Side-chain swaps in a nanobody against a Streptomyces protein

The starting design was a nanobody, a single antibody domain, modelled against a sequence from a Streptomyces hydantoinase B/oxoprolinase domain-containing protein. It sat across strands and loops of the target, touching them mainly through its second and third binding loops, CDR2 and CDR3. All structures and outcomes here were computed, and none was tested by experiment.

Target sequence: MRTPDRYRLTFTHEGSGIGATTDKVVVERTDTLGPGGNPVYCDPTGILRAEISPAGEVRMLASGGYQSPLPPSAEPLRQS

Starting nanobody: EVQLVESGGGLVQPGGSLTLSCAASGFPVISNIMAWYRQAPGKKRELVAGIILRLGTKYADSVKGRFTISRDNAKNSVYLQMNSLRAEDTAVYYCAAVVPDEETGRAILYWGQGTLVTVSS

Predicted complex (target, then binder):
Amino acid sequence: MRTPDRYRLTFTHEGSGIGATTDKVVVERTDTLGPGGNPVYCDPTGILRAEISPAGEVRMLASGGYQSPLPPSAEPLRQS
Amino acid sequence: EVQLVESGGGLVQPGGSLTLSCAASGFPVISNIMAWYRQAPGKKRELVAGIILRLGTKYADSVKGRFTISRDNAKNSVYLQMNSLRAEDTAVYYCAAVVPDEETGRAILYWGQGTLVTVSS
């Protein structure tokens, strides 16, 4: 079983109970491992970087632009 | 069809200001990573600024405090406000967008044609 090449990350933004919003971004596996020993995934610009475990647990890596209070959920995408 | 059209480039004196615009079609800017890159002659294209969905913004160290990325969702457009311009900011500036390809699910980086900014006395 291969490690997923891509994930869709879903960020949920807290609302005042009306129209909670989500943002979705596709990230692709890099050749780099994160501090926890799991592969690093990033978007094509490199701005969003995340370490994702085999169980789908997400650790956002420092990028300077990310401000969500909750970690995103990760959905593996179709293997190419 | 994804399209990005830059405008607003030109000749400006050092210390001056300029606003670049990028009109996007084929996808909503609020739901995708949008970025400005630049490329000076003989150099690699480099990230200048990014706006990350609703999550935040990021800037290259060389432009922090001088450049501001913003978007207007009603116009489906992204802007780069450039203040305190320097000669080293001379480059072709490109609008870029990260858009998922529906068939493969891959995130594809799309580019505009570029707009030239020349900072010269």
């Amino acid at each position: 079983m291969r490690t997923p090449d891509r994930y869709r990350l879903t960020f949920t933004h807290e609302g005042s109970g009306i129209g909670a919003t989500t943002d979705k971004v596709v990230v692709e596996r890099t050749d780099t491992l994160g501090p926890g020993g799991n592969p690093v995934y990033c978007d094509p610009t490199g701005i969003l970087r995340a370490e994702i475990s085999p169980a789908g647990e997400v650790r956002m890596l420092a990028s300077g632009g990310y401000q969500s209070p909750l970690p995103p959920s990760a959905e593996p995408l179709r293997q190419s | 069809e994804v399209q990005l059209v830059e405008s607003g480039g030109g000749l400006v004196q050092p210390g001056g200001s300029l606003t670049l615009s990028c009109a996007a079609s084929g996808f909503p800017v609020i739901s995708n990573i949008m970025a400005w890159y630049r490329q000076a002659p003989g150099k690699k294209r480099e990230l200048v600024a990014g706006i990350i969905l609703r999550l935040g913004t990021k800037y290259a160290d060389s432009v922090k405090g001088r450049f501001t990325i913003s978007r207007d969702n009603a116009k489906n457009s992204v802007y780069l406000q450039m203040n305190s311009l320097r000669a080293e900011d001379t480059a072709v500036y490109y609008c870029a967008a990260v858009v998922p390809d529906e068939e493969t699910g891959r995130a594809i980086l799309y580019w505009g044609q570029g707009t030239l900014v020349t900072v010269s006395s």

Residues are numbered sequentially along each chain, without an antibody numbering scheme. The binder's Ile33, Leu47, Ile52 and Lys58 gathered around a hydrophobic patch at target Ile47 and Leu48. In CDR2, Leu53 lay against target Asp23 and Val25, Arg54 formed a salt bridge with Asp23, and Leu55 met the target's Phe11, His13 and Tyr66. CDR3 covered target Pro44 and Val26 and reached the charged residues Arg6 and Glu28. Each round altered the best design so far, called the parent.

Round 1 swapped Gly50 to Tyr and Gly56 to Ala in CDR2, after which the target was predicted to be bound worse than by the parent. Tyr50 rested on target Ile47, which the glycine had only grazed, but binder Lys58 lost its hold on that residue. Ala56, like the glycine, hardly reached target Gly65. The ring may have crowded its neighbours, or the loop may have needed glycine's flexibility at 56; the pair could not separate these explanations.

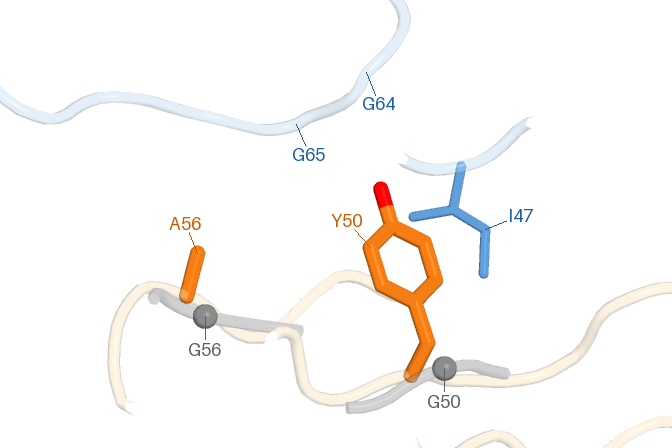
Gly50 to Tyr and Gly56 to Ala near target Ile47, Gly64 and Gly65, with old side chains gray, new ones orange and target residues blue. In every panel, a dashed line is a polar contact in that particular model; the description keeps to bonds found in a majority of the models.

Round 2 combined Gly56 to Pro in CDR2 with Pro100 to Trp in CDR3. Predicted affinity stood below that of the parent. Pro56 reached target Tyr66, and Trp100 lay on target Val26 and Leu77, where the proline had made no lasting contact. Binder Leu55, however, left target His13. Proline restricts the backbone, so adding one and removing another may have disturbed the loops by more than the new packing repaid.

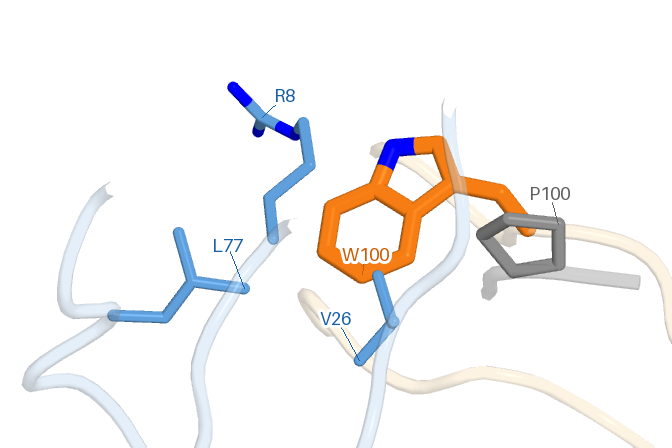
Pro100 to Trp, with target Arg8, Val26 and Leu77.

In round 3, Lys58 to His in CDR2 produced tighter predicted binding than the parent showed. The lysine had leaned on target Ile47 and hydrogen-bonded to the backbone of Ser63, and the histidine kept only the Ile47 contact. Elsewhere, binder Arg54 gained target Thr21, while binder Ile33 lost Leu48. The contacts did not clearly explain the gain, though a compact, mostly neutral ring may suit a hydrophobic neighbour better than a charged chain does. His58 was carried forward.

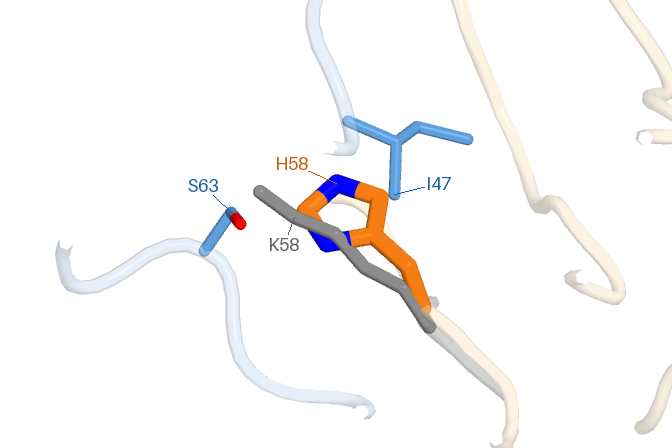
Lys58 to His, with target Ile47 and Ser63.

Round 4 swapped Thr104 to Ser in CDR3, and the modelled interaction kept about the strength of the parent. The threonine had made a backbone hydrogen bond to target Arg6, whereas the serine made one to target Ser80. Binder His58 also picked up a bond to the backbone of target Ser63. This looked like an even trade, and the parent was retained.

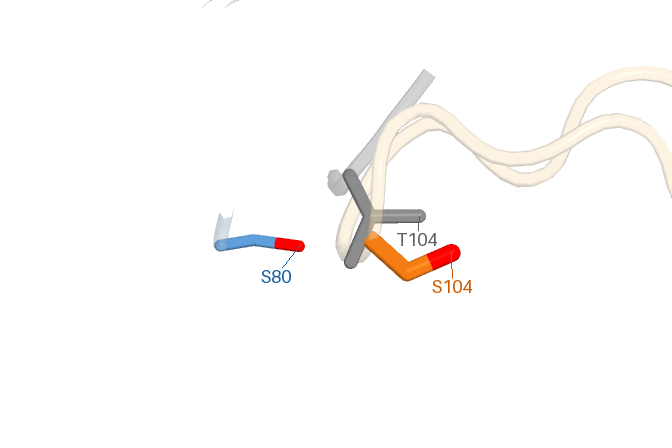
Thr104 to Ser, with target Ser80.

Round 5 brought Thr104 to Ile and Gly105 to Glu, which the model said strengthened the interface. Ile104 preserved the backbone bond to target Arg6. Where Gly105 had merely brushed the surface, Glu105 made its own backbone bond to Arg6, formed a salt bridge with target Arg8 and rested on Leu77. Binder Ser31 gained a hydrogen bond to target Asp23 and binder Leu53 reached Phe11, although Arg54 loosened its grip around target Thr21 and Asp23. An acid plausibly suited this arginine-bearing strand, but the round alone could not divide the credit. Both swaps entered the parent.

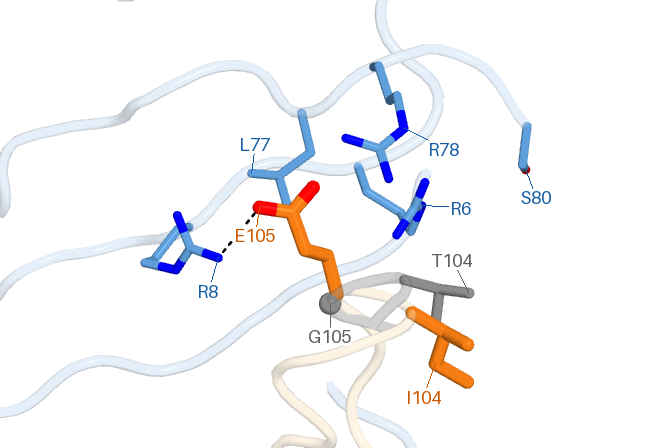
Thr104 to Ile and Gly105 to Glu, with target Arg6, Arg8 and Leu77.

Following Ile52 to Leu in CDR2 and Arg106 to Thr in CDR3, in round 6, the target was expected to be held less well than by the parent. Position 52 stayed on target Ile47 and exchanged Tyr66 for Leu48. Thr106 still touched target Arg6 and removed the like charge beside it, but gave up the salt bridge to target Glu28. The bridge from binder Glu105 to Arg8 vanished too. Losing these charge pairs probably outweighed any relief from repulsion, though Leu52 may have contributed.

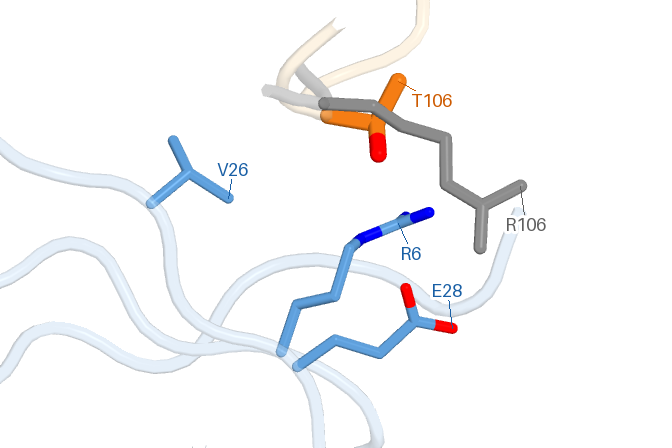
Arg106 to Thr, with target Arg6, Val26 and Glu28.

Round 7 paired Pro28 to Thr in CDR1 with Leu55 to Ile in CDR2. Computed affinity stood about level with that of the parent. Neither residue at 28 engaged the target steadily. Ile55 kept target Phe11 and Tyr66, dropped Ser68 and added a main-chain hydrogen bond with Gln67. Either isomer seemed able to cover the aromatic rings, and neither swap was kept.

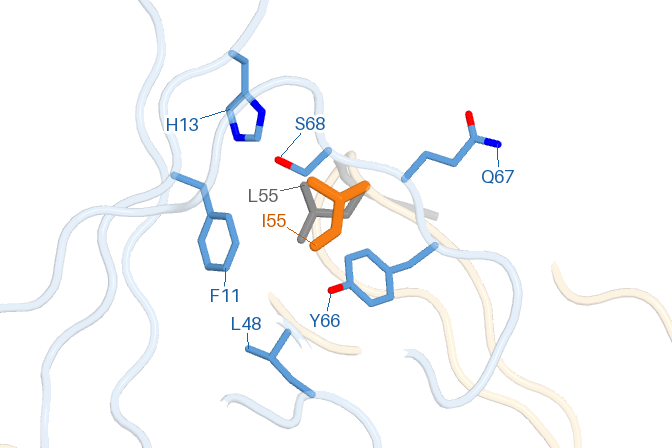
Leu55 to Ile, with target Phe11, Tyr66, Gln67 and Ser68.

In round 8, Ser31 to Lys in CDR1 and Thr57 to Gln in CDR2 produced predicted binding roughly equivalent to the parent's. The serine's hydrogen bond to target Asp23 gave way to a salt bridge, along with a bond to the backbone of Thr22. Position 57 stayed at the fringe, and binder Leu53 slipped off target Phe11. Pairing charges costs them some hydration, which may explain why the bridge brought no net benefit. The parent stayed.

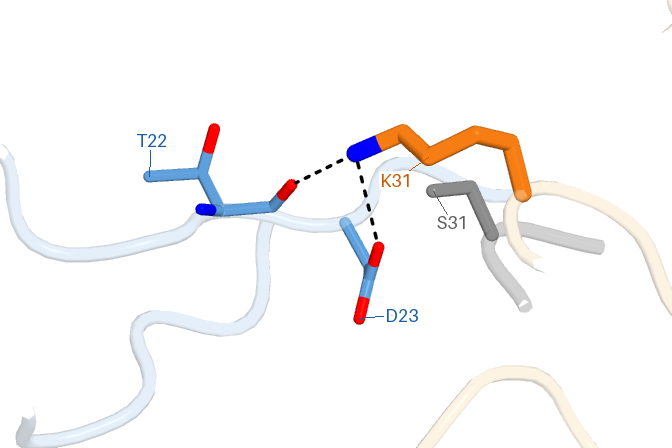
Ser31 to Lys, with target Thr22 and Asp23.

Round 9 returned Glu105 to Gly, and the modelled interaction lost strength against the parent. Glycine kept the backbone bond to target Arg6, but the Arg8 salt bridge and Leu77 packing disappeared, as did the bond from binder Ile104 to Arg6. Because this swap came alone, it showed that the glutamate mattered to the prediction even with Ile104 present.

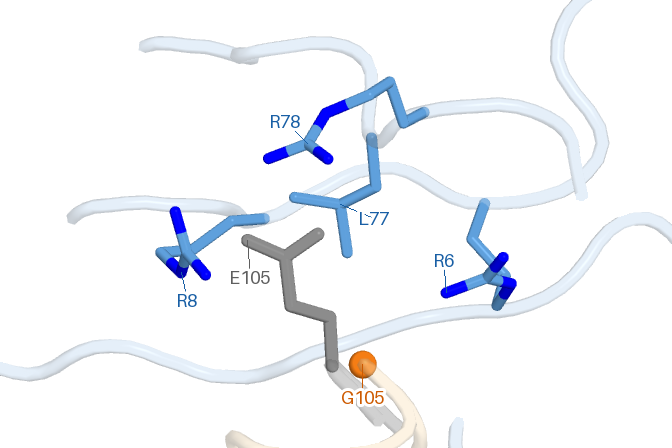
Glu105 to Gly, with target Arg6, Arg8 and Leu77.

Round 10 swapped His58 to Met, which according to the model left the interface about as strong as before. Methionine lay against target Ile47 just as histidine had, and no other contact changed. This supported the idea that a largely uncharged side chain covering Ile47 was sufficient, with no need for a ring. His58 remained.

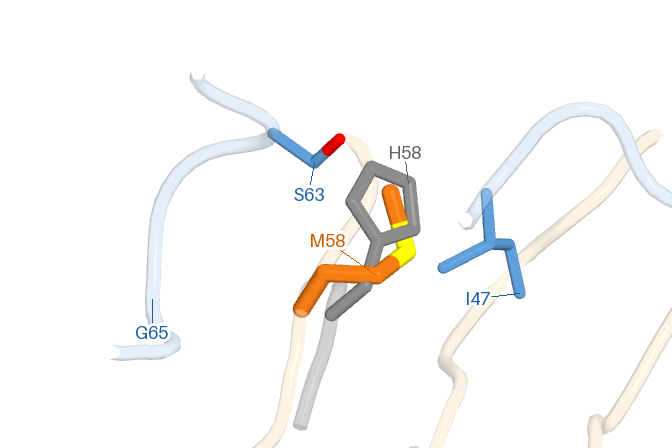
His58 to Met, with target Ile47, Ser63 and Gly65.

After Gly50 to Asp in round 11, the target was predicted to be bound about as well as by the parent. The aspartate closed the gap to target Ile47, and binder Ile33 also reached that residue, but His58 lost it. Binder Leu109 moved from target Pro44 to Thr45. Packing appeared to have been merely redistributed, and the glycine was kept.

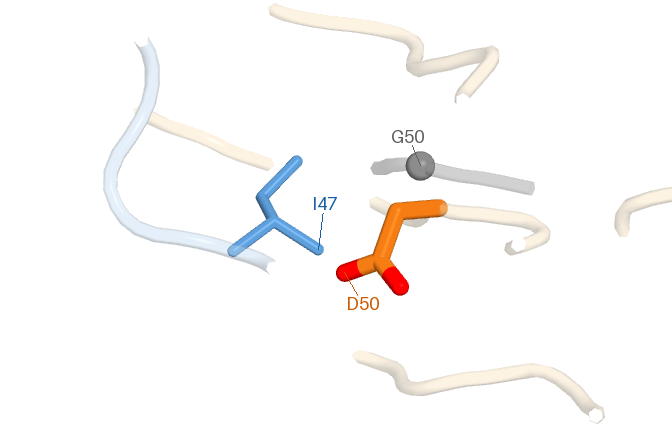
Gly50 to Asp, with target Ile47.

Round 12 made the Leu55 to Ile swap alone. Expected affinity was roughly level with the parent's. Once more the isoleucine held target Phe11 and Tyr66 and exchanged the Ser68 contact for a main-chain bond with Gln67. The neutral result of round 7 was therefore unlikely to have hidden two opposing effects. Leu55 stayed.

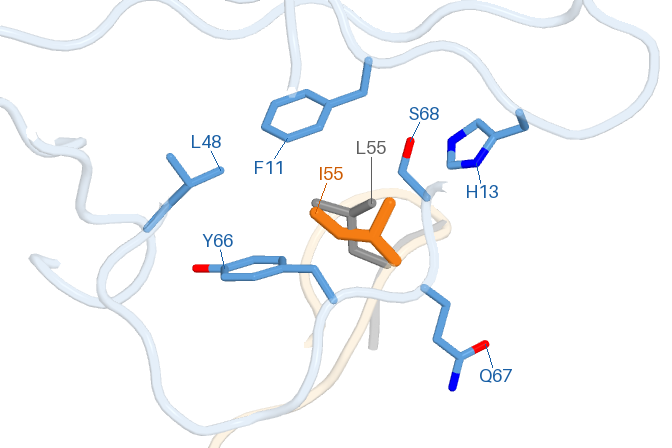
Leu55 to Ile, with target Phe11, His13, Tyr66 and Gln67.

In round 13, Ile30 to Val in CDR1 and Gly50 to Ile in CDR2 gave computed binding comparable to the parent's. Position 30 still only skimmed target Asp23. Ile50 settled against target Thr45 and Ile47, while binder Leu109 lost Pro44 and binder Ser31 lost its bond to Asp23. Even hydrophobic filling at 50 seemed to offer little overall, and the parent was unchanged.

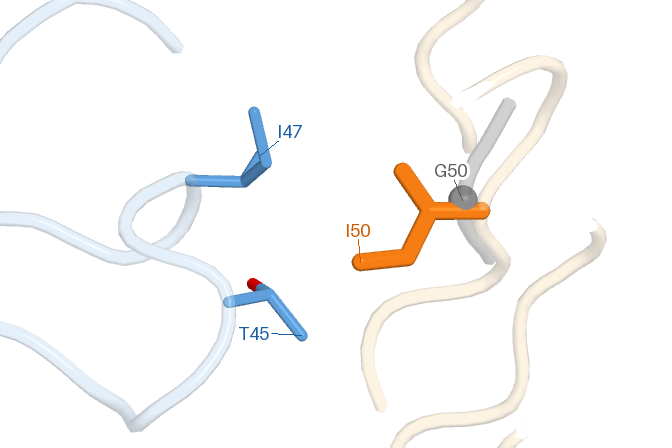
Gly50 to Ile, with target Thr45 and Ile47.

Round 14 combined Thr57 to Ser in CDR2 with Leu109 to Val in CDR3. The variant's predicted interaction about matched the strength of the parent. Ser57 remained marginal, and Val109 reached target Pro44 as the leucine had. Binder Ile104 lost its bond to target Arg6 and binder Ala107 left Val26, at no evident cost. The shorter side chains were tolerated but not carried forward.

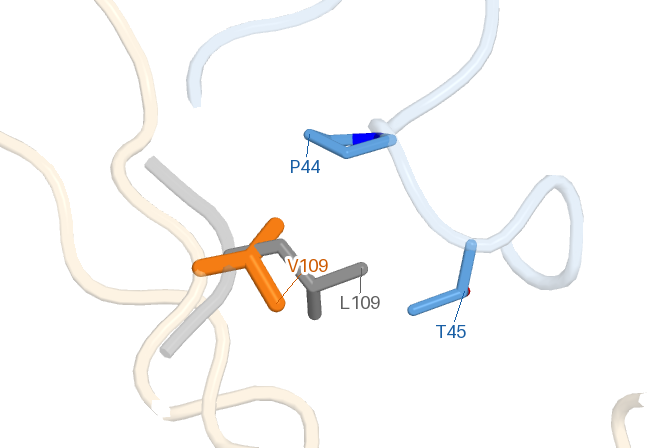
Leu109 to Val, with target Pro44 and Thr45.

Round 15 swapped Leu53 to Gly and Glu105 to Leu, and the model indicated a weaker interface than the parent's. Leu53 had covered target Phe11, Asp23 and Val25, whereas glycine scarcely reached Asp23. Leu105 kept the backbone bond to target Arg6 but neither paired with Arg8 nor rested on Leu77. Binder Arg54 regained packing and a backbone bond at Asp23, evidently without making up the difference. Round 9 suggested that removing the acid was costly, and emptying position 53 may have added to the loss.

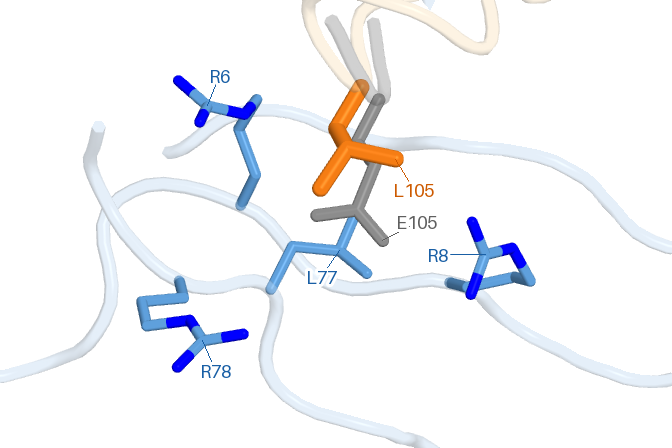
Glu105 to Leu, with target Arg6, Arg8 and Leu77.

Following Leu53 to Met in CDR2 and Ala107 to Met in CDR3, in round 16, the target was predicted to be bound better than by the parent. Met53 kept the leucine's contacts with target Phe11, Asp23 and Val25. Met107 held target Val26 and Pro44, as alanine had, and extended to Val25. Binder Arg54 recovered its packing on target Thr21 and Asp23 and its backbone bond to the latter, while binder Ser31 and Leu109 lost Asp23 and Pro44 respectively. Flexible nonpolar chains meeting over Val25 may have fitted this strand more closely, although neither swap was tested alone. Both were kept.

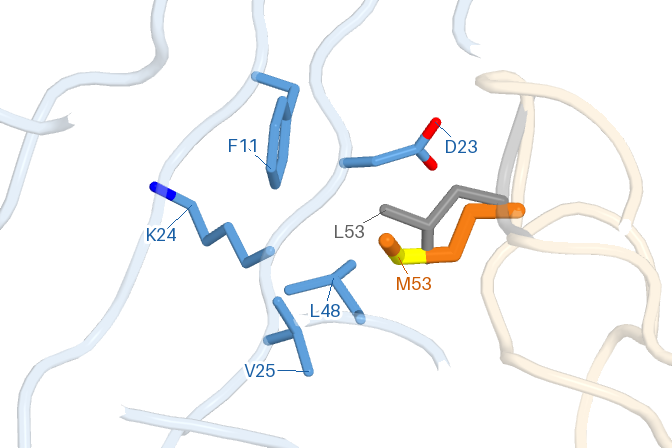
Leu53 to Met, with target Phe11, Asp23 and Val25.

That variant was the best of the series. It carried Leu53 to Met, Lys58 to His, Thr104 to Ile, Gly105 to Glu and Ala107 to Met. Its predicted binding ranked far above that of the start, and its interface was modelled with confidence.

Final nanobody: EVQLVESGGGLVQPGGSLTLSCAASGFPVISNIMAWYRQAPGKKRELVAGIIMRLGTHYADSVKGRFTISRDNAKNSVYLQMNSLRAEDTAVYYCAAVVPDEEIERMILYWGQGTLVTVSS

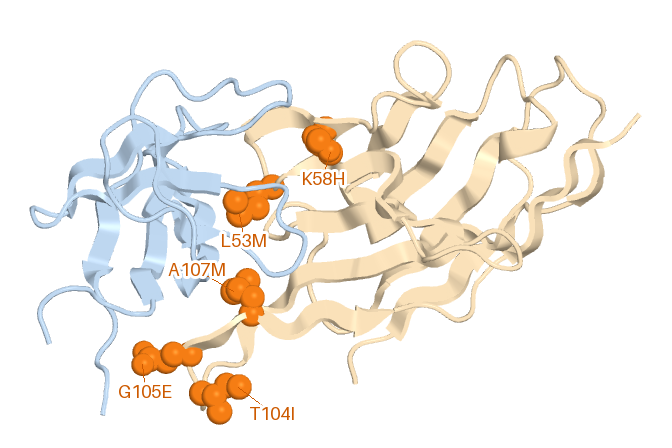
The whole final complex, with the target pale blue, the binder pale orange and the side chains that differ from the start as orange spheres.

Taken together, the predictions favored a binder with broad nonpolar packing and well-placed charges. The packing came from Met53 and Met107 over target Val25 and its neighbours, leucine or isoleucine at 55 against target Phe11 and Tyr66, and Val98 on target Pro44. Binder Ile33, Leu47 and Ile52 covered the target's Ile47 and Leu48, joined by position 58, where histidine did better than lysine and methionine served about as well as histidine. The favored charges were Glu105 facing target Arg8, Arg106 facing target Glu28 and the never-varied Arg54 facing target Asp23, with the most direct evidence for Glu105.

The predictions argued against removing that glutamate. Less certainly, because the swaps came in pairs, they also argued against replacing Arg106 or Gly56 and against stripping the side chain from 53. Extra contacts from binder positions 31, 50 and 100 brought no predicted gain in the variants tried, so the favored course was to extend nonpolar cover over the Val25 strand while keeping the charge pairs in place.